# Side-chain swaps in a minibinder against a YdhG-like domain

The surface covered by this binder was mostly helical, with exposed leucine, isoleucine and proline side chains lying among acidic residues and a few basic ones. It belonged to a YdhG-like domain-containing protein from Lactobacillaceae, and the 86-residue minibinder met it with its first and third helices.

Target sequence: MKKYNQIEDYLADLAPMQLEVVQIMRELLLDAAPGASEVISYNMPAIKQNGQVLVYFAATKSHLGFYPTAAPIVAFADRLQNYETSKGTIKIPYDRPLPVKLIRDIVAYRIGQAGGAKK

Starting binder sequence: SLEELEAELVKKFRKKVRKTVKKLKKLEEKAKKGEDVDYSEVKDIVEKVRKKYGGLSPEETLKIAMIDYYRDKVKDFFKFLRKLRQ

Here is the predicted structure of the unmutated complex.
């Protein structure tokens, strides 16, 4: 079983389509959460701020998995109607445009839950 | 809408970057097979990686080149998007 210690090792194993989407997603998330850091947690990429992981994301064979926890998925249910979701998971197919504003708004929600952050 | 504009800009950005990454991927596959690799069209990208890291095989160099090139371009793209929102 392959374990990743840092995001660079994770990226090295990705197919080109997966790499493309993950590189866009990581920069989107860092832009949405100023001052956050990148970590590997649960053997996948995550964005951490003030000692707390805000969101996780991972390339699967068929989609980008976005894991913002359950509360944002409930809060944004009306805007998630066109995405397959489960508890804690939003599935973003590789052939669909990344929903930049929706993802940014979800991250802002997570920052507010974690005790606030600067916009 | 701004959301539709951003989706279109992301799509155009991905198309623009894919051309170079496809070239790098083809060269990586040749290196994996032990074939000679012609770096002429990606020389600057490969040189940047070799200056940053020592002792890499051609396959390793090209794999890192794809990663670094994507990230550099994505960072510039998000700087551009941020200015649009101001």
């Amino acid at each position: 079983m392959k374990k990743y210690n840092q995001i660079e090792d994770y990226l090295a194993d990705l197919a080109p389509m997966q790499l493309e989407v993950v590189q866009i997603m990581r920069e989107l998330l860092l832009d949405a959460a100023p001052g956050a850091s990148e970590v590997i947690s649960y053997n996948m990429p995550a964005i951490k701020q003030n000692g707390q992981v805000l969101v996780y994301f991972a390339a699967t064979k068929s989609h980008l998995g976005f894991y913002p926890t359950a509360a944002p998925i409930v809060a944004f249910a009306d805007r998630l109607q066109n995405y397959e979701t489960s508890k804690g998971t939003i599935k973003i197919p590789y052939d669909r445009p990344l929903p930049v504003k929706l993802i940014r708004d979800i991250v802002a929600y997570r920052i507010g839950q974690a005790g606030g952050a600067k916009k | 809408s701004l959301e539709e504009l951003e989706a279109e800009l992301v799509k155009k950005f991905r198309k623009k970057v894919r051309k170079t990454v496809k070239k790098l991927k083809k060269l990586e596959e040749k290196a994996k097979k032990g074939e000679d690799v012609d770096y002429s069209e990606v020389k600057d990208i490969v040189e940047k990686v070799r200056k940053k890291y020592g002792g890499l095989s051609p396959e390793e160099t090209l794999k890192i080149a794809m990663i670094d090139y994507y990230r550099d371009k994505v960072k510039d793209f998000f700087k551009f998007l941020r200015k649009l929102r101001q």

All structures and outcomes described here were predicted by a structural model and were not verified by measurement. Each mutant was made from, and compared with, the incumbent, meaning the best design up to that point. Swaps always refer to binder residues.

## p.Phe78Gln

Phe78, on binder helix 3, lay against the target's Ile24, Glu27, Leu28 and Asp31. With p.Phe78Gln, the binder was predicted to hold the target far more loosely. No reliable complex emerged, and the swap was dropped. A polar amide was probably a poor partner for the nonpolar isoleucine and leucine.

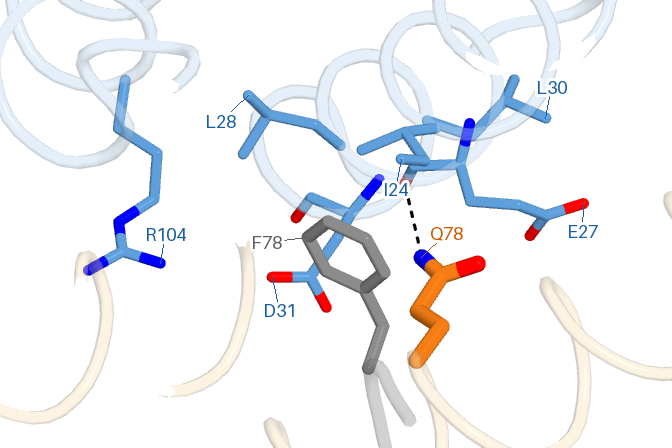
The p.Phe78Gln swap beside target Ile24, Glu27, Leu28 and Asp31, with the old side chain gray, the new one orange and target residues blue. Here and below, any dashes link polar atoms that lie close in one sampled model; the text counts only contacts that most of the models share.

## p.Arg18Ala

Arg18, on binder helix 1, rested against target Glu20 and formed a salt bridge with it. Under p.Arg18Ala, computed affinity moved downward, so arginine stayed. Alanine only grazed the glutamate, and the loss of both reach and positive charge was the likely cause.

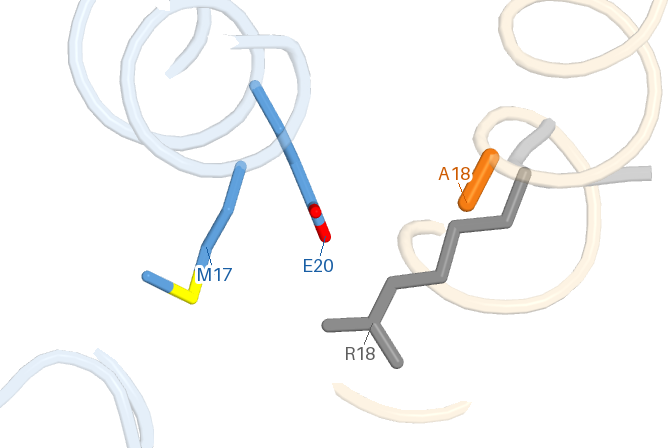
The p.Arg18Ala swap with target Met17 and Glu20.

## p.Arg82Val

Binder Arg82, late in helix 3, made a salt bridge with target Asp31. Modelled binding after p.Arg82Val deteriorated sharply. The mutant could not be placed with confidence and was set aside. Valine cannot pair with a carboxylate, and its branched side chain suits helices less well; either may have mattered.

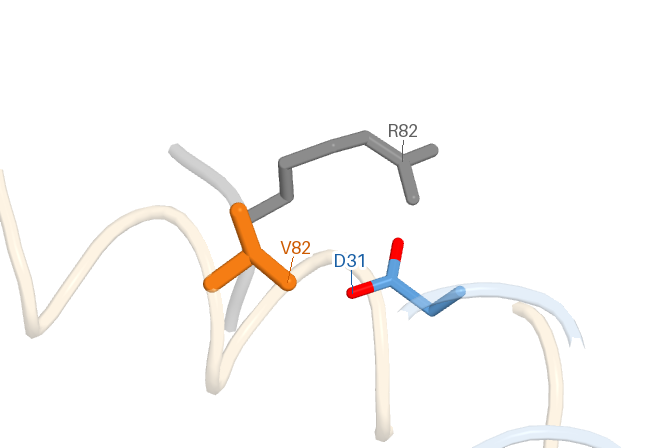
The p.Arg82Val swap with target Asp31.

## p.Arg14Met

Arg14, on binder helix 1, contacted target Ile24, formed a salt bridge with target Glu20 and hydrogen-bonded to the backbone of target Tyr94. The p.Arg14Met mutant was expected to bind far more loosely. Its position on the target was uncertain, and it was discarded. Methionine keeps much of arginine's length but lacks its charge and donor groups, so the starting interface may have depended on those polar contacts.

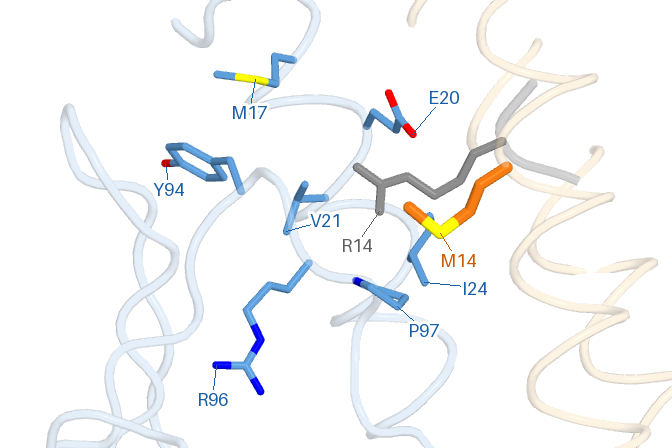
The p.Arg14Met swap among target Glu20, Ile24, Tyr94 and Pro97.

## p.Lys63Tyr/p.Val74Phe

On binder helix 3, Lys63 touched target Ala12, while Val74 sat against the target's Gln23, Ile24 and Glu27. Under p.Lys63Tyr/p.Val74Phe, predicted affinity fell steeply, leaving the starting design as the incumbent. There was no dependable arrangement of the chains to explain the fall, and neither aromatic swap could be blamed alone.

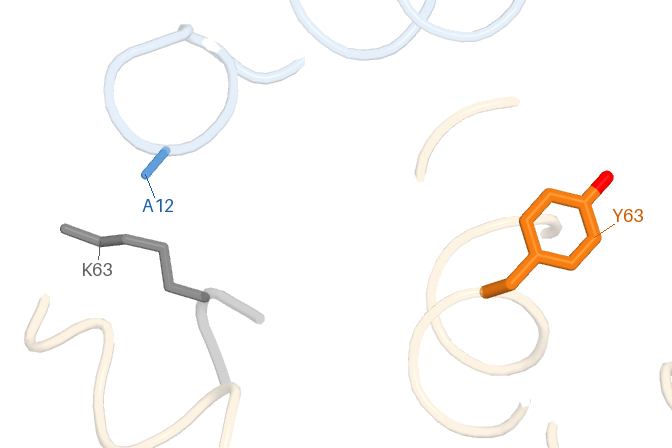
The p.Lys63Tyr swap near target Ala12, with the mutant laid onto the earlier design's pose.

## p.Ile64Arg

Ile64, on binder helix 3, had no lasting contact with the target. Computed binding after p.Ile64Arg improved greatly, and this mutant became the incumbent. The arginine just brushed target Glu8. Elsewhere, binder Arg82 settled against target Asp31, and binder Lys75 left target Glu27.

These small changes hardly explained so large a gain. Plausibly, it helped to replace an unengaged hydrophobic group with a positive charge near an acid, since opposite charges attract even without close packing.

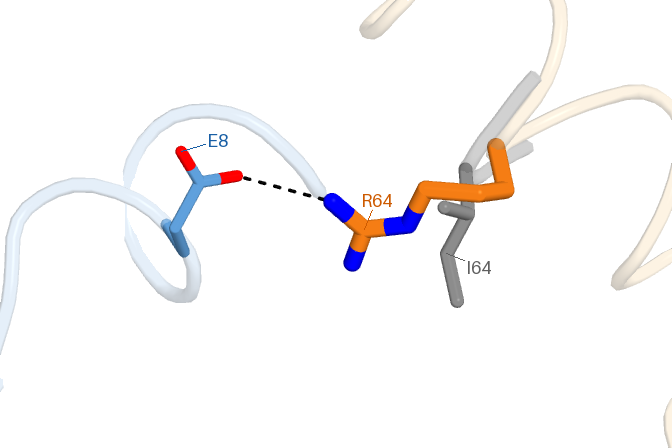
The p.Ile64Arg swap with target Glu8.

## p.Val10Leu/p.Lys25Glu

On binder helix 1, Val10 scarcely reached target Val100, and Lys25 leaned on target Pro16. With p.Val10Leu/p.Lys25Glu, the binder was predicted to bind more tightly, and both swaps were carried forward.

Leu10 lay against target Ile24, while Glu25 kept the proline contact and binder Lys75 returned to target Glu27. Binder Phe13 left target Ile24, and hydrogen bonds from binder Arg14 to target Tyr94 and binder Tyr70 to target Glu20 were lost. Leucine's longer reach toward a nonpolar patch may have helped, but the swaps were not tested separately.

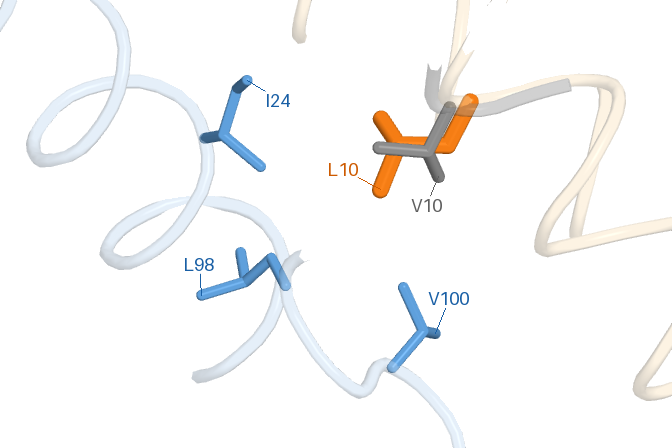
The p.Val10Leu swap with target Ile24, Leu98 and Val100.

## p.Tyr70Leu

Tyr70, on binder helix 3, covered the target's Leu19, Glu20 and Gln23. Under p.Tyr70Leu, modelled affinity moved upward, giving a new incumbent. Leucine covered the same residues. Binder Met66 came to rest on target Pro16, while binder Arg14 lost its packing against target Glu20 but kept the salt bridge. The smaller aliphatic side chain perhaps let the helices fit together better.

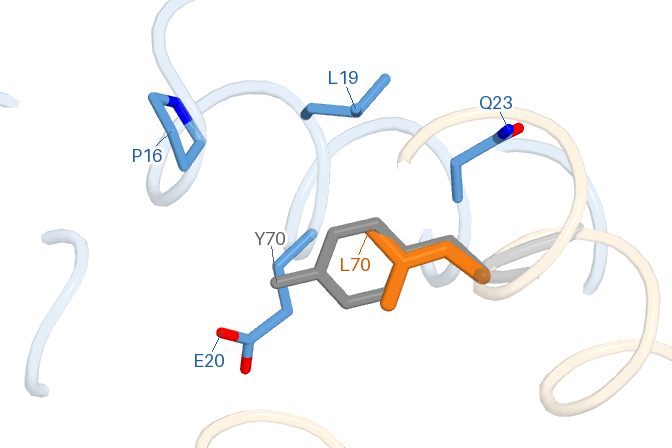
The p.Tyr70Leu swap with target Pro16, Leu19, Glu20 and Gln23.

## p.Glu3Lys

Glu3, near the binder's amino terminus, lay against target Lys101. Predicted binding after p.Glu3Lys remained comparable, and the incumbent stood. The new lysine made only glancing contact with that residue. Tolerance of a charge reversal suggested that this position contributed little.

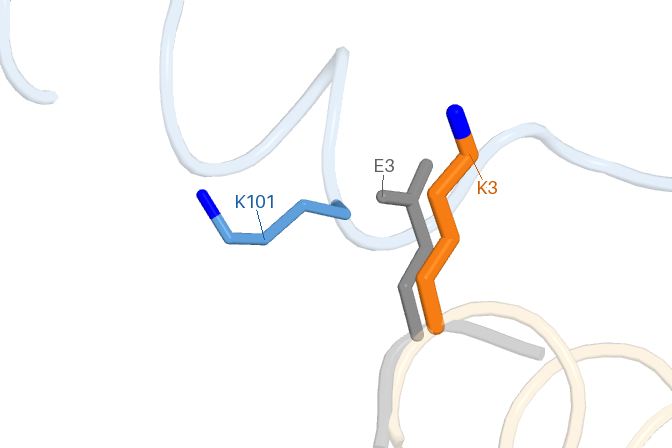
The p.Glu3Lys swap with target Lys101.

## p.Phe78Val

In the incumbent, Phe78 contacted the target's Ile24, Glu27 and Leu28. The p.Phe78Val mutant was expected to bind much like the incumbent and was not adopted. Valine touched the target's Glu27, Leu28 and Asp31. Binder helix 1 gained packing against target Pro97 and Val100, while salt bridges from binder Glu6 and Arg85 to target Arg104 and Asp31, respectively, disappeared.

Set beside the glutamine result, this suggested that nonpolar character mattered more than an aromatic ring, although the two swaps were made in different incumbents.

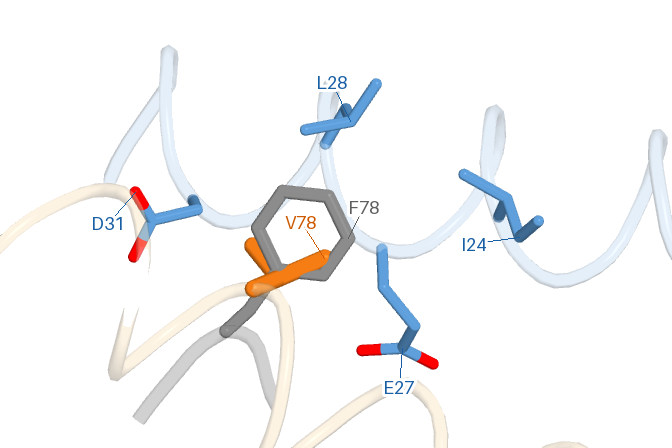
The p.Phe78Val swap with target Ile24, Glu27, Leu28 and Asp31.

## p.Lys16Gly/p.Leu70Tyr

Lys16, on binder helix 1, had no regular partner on the target, whereas binder Leu70 covered target Leu19, Glu20 and Gln23. Under p.Lys16Gly/p.Leu70Tyr, computed affinity declined, and neither swap was kept.

Tyrosine retained those contacts and hydrogen-bonded to target Glu20. Binder Arg71 gained a salt bridge to target Glu38, but binder Met66 left target Pro16. The result agreed with the earlier preference for leucine, though glycine may also have destabilized helix 1.

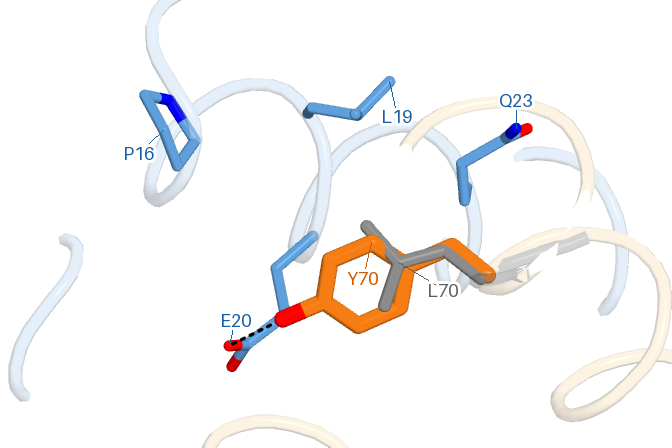
The p.Leu70Tyr swap with target Pro16, Leu19, Glu20 and Gln23.

## p.Glu25Phe

Binder Glu25 rested on target Pro16. Modelled binding after p.Glu25Phe stayed about level, so glutamate remained. Phenylalanine met the same proline, which binder Met66 no longer contacted, while binder Arg14 packed against target Glu20 and binder Arg71 paired with target Glu38. Lysine, glutamate and phenylalanine had all reached this proline, suggesting an undemanding contact.

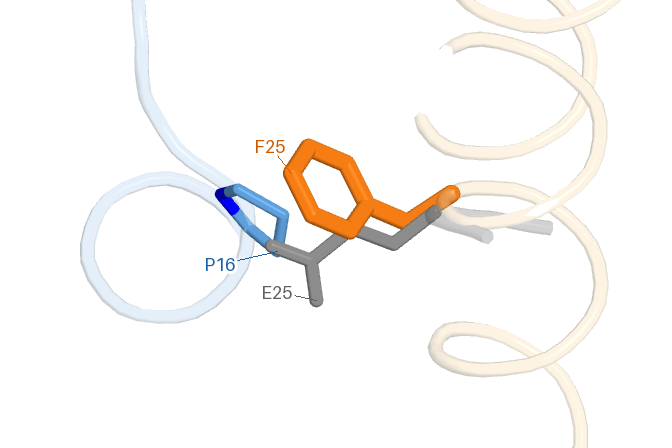
The p.Glu25Phe swap with target Pro16.

## p.Ile67His

Ile67, on binder helix 3, nestled against target Leu11 and Leu19, and its backbone hydrogen-bonded to target Gln23. With p.Ile67His, the binder was predicted to bind more loosely, and the swap was rejected.

Histidine touched the target's Leu11, Ala12 and Leu19 and hydrogen-bonded to the backbone of that Leu11. However, the bond to target Gln23 vanished, binder Lys63 lost its contacts with target Ala12 and Leu14, and binder Arg64 lost the salt bridge it had by then formed with target Glu8. The rigid polar ring probably unsettled its neighbors.

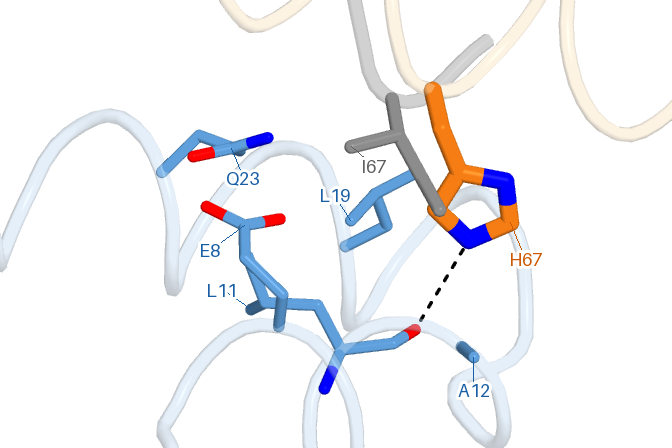
The p.Ile67His swap among target Glu8, Leu11, Ala12, Leu19 and Gln23.

## p.Arg14Asn/p.Val74Tyr

In this incumbent, Arg14 paired with target Glu20, touched target Ile24 and again bonded to the backbone of target Tyr94. Binder Val74 met target Gln23, Ile24 and Glu27. Under p.Arg14Asn/p.Val74Tyr, expected affinity hardly moved, and the incumbent stayed.

Asparagine only skimmed target Ile24 and Pro97, while tyrosine lay on target Ile24 and Glu27. Binder Leu10 shifted from target Ile24 to Leu98, and binder Lys11 and Val21 reached target Pro97 and Glu20, respectively. This new packing may have offset the lost polar contacts. Arginine was thus replaceable in this setting, but the contrast with methionine could have reflected the different side chain, the accompanying tyrosine or the changed incumbent.

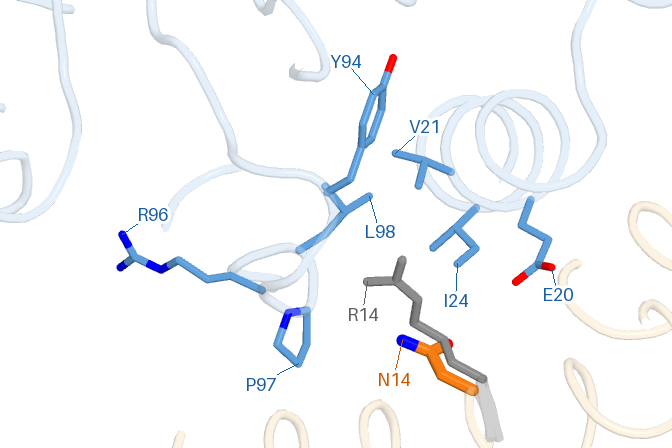
The p.Arg14Asn swap among target Glu20, Ile24, Tyr94, Pro97 and Leu98.

## p.Arg71Asn

Arg71, on binder helix 3, lay against target Gln23 and Arg26, bringing like charges close together. Computed binding after p.Arg71Asn remained similar, and the swap was not retained. Asparagine scarcely reached either residue, while binder Leu10 met target Leu98 and binder Lys75 formed a salt bridge with target Glu27. These gains and the relief of repulsion may have balanced the lost packing.

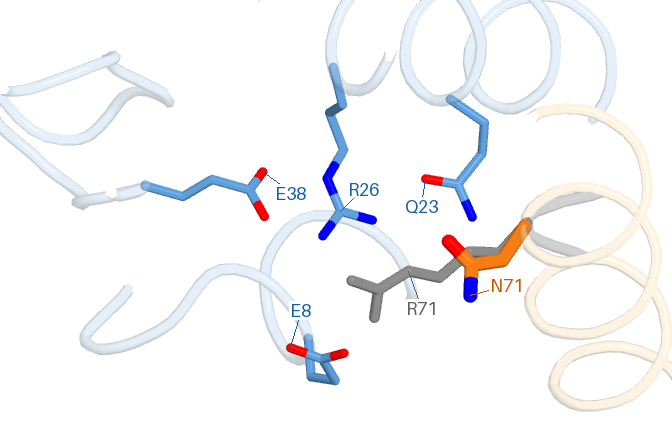
The p.Arg71Asn swap with target Gln23, Arg26 and Glu38.

## p.Ile67Thr

Binder Ile67 sat against target Leu11 and Leu19, with its backbone bonded to target Gln23. The p.Ile67Thr mutant was predicted to bind about as tightly as the incumbent, which was kept. Threonine preserved all these contacts, and binder Met66 also reached target Leu19. Unlike histidine, threonine shares isoleucine's branching at the beta carbon, so shape seemed more important here than strict hydrophobicity.

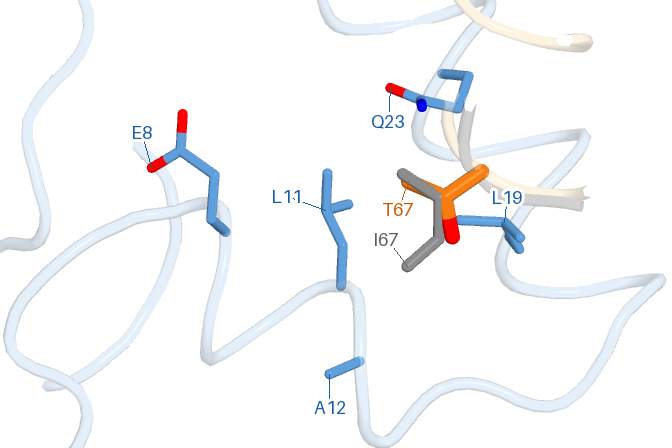
The p.Ile67Thr swap with target Leu11, Leu19 and Gln23.

## p.Val74Ser

Binder Val74 contacted the target's Gln23, Ile24 and Glu27. Under p.Val74Ser, modelled affinity was essentially unchanged, and valine stayed. Serine kept only the contact with target Glu27, while binder Leu10 reached target Leu98 and binder Arg71 paired with target Glu38. Valine's packing was apparently either minor or compensated elsewhere.

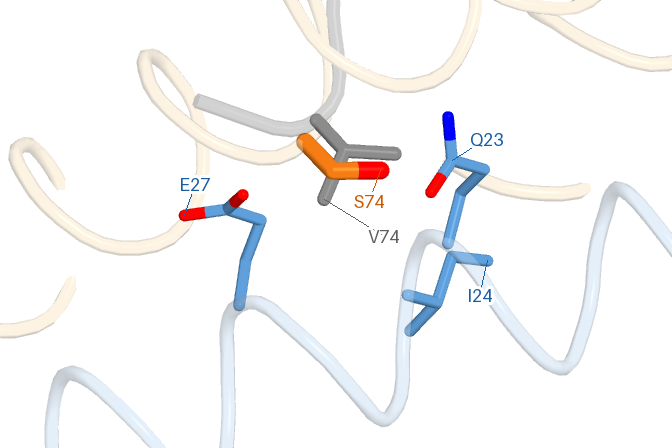
The p.Val74Ser swap with target Gln23, Ile24 and Glu27.

## The final design

The best design overall carried p.Val10Leu/p.Lys25Glu/p.Ile64Arg/p.Tyr70Leu. It had a confidently modelled interface and was predicted to bind far more tightly than the starting binder.

Final binder sequence: SLEELEAELLKKFRKKVRKTVKKLEKLEEKAKKGEDVDYSEVKDIVEKVRKKYGGLSPEETLKRAMIDYLRDKVKDFFKFLRKLRQ

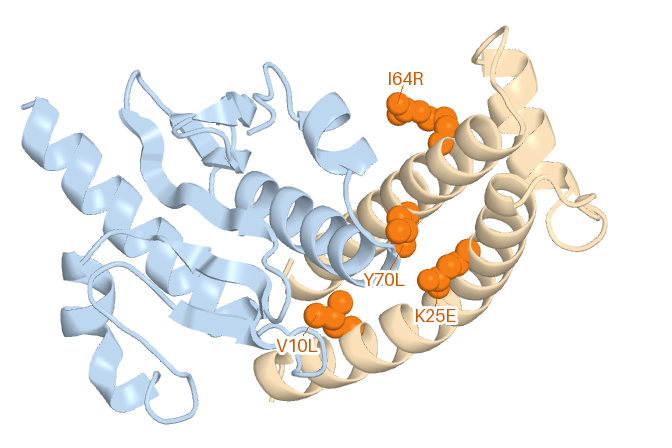
The whole final complex, with the target pale blue, the binder pale orange and side chains that differ from the start as orange spheres.

## What this target wanted from a binder

The predictions favored positive charges facing the target's acids: binder Arg18 at target Glu20, binder Arg64 at target Glu8 and binder Arg82 at target Asp31. Binder Arg14 also paired with target Glu20 and appeared important in the starting design, although a later double mutant did without it.

They also favored nonpolar packing along helix 3. Binder position 70 preferred leucine to tyrosine over target Leu19, and position 78 accepted phenylalanine or valine beside target Leu28. Binder position 67 suited a compact branched residue, isoleucine or threonine, against target Leu11 and Leu19. On helix 1, Leu10 against target Ile24 was favored as part of a pair with binder Glu25. Binder positions 3, 25, 71 and 74 tolerated the single swaps tried.

The predictions argued against alanine at binder position 18, valine at 82, methionine at 14, glutamine at 78 and histidine at 67. They also disfavored combining tyrosine at 63 with phenylalanine at 74, or glycine at 16 with tyrosine at 70. A new hydrogen bond did not ensure better predicted binding when neighboring contacts were lost.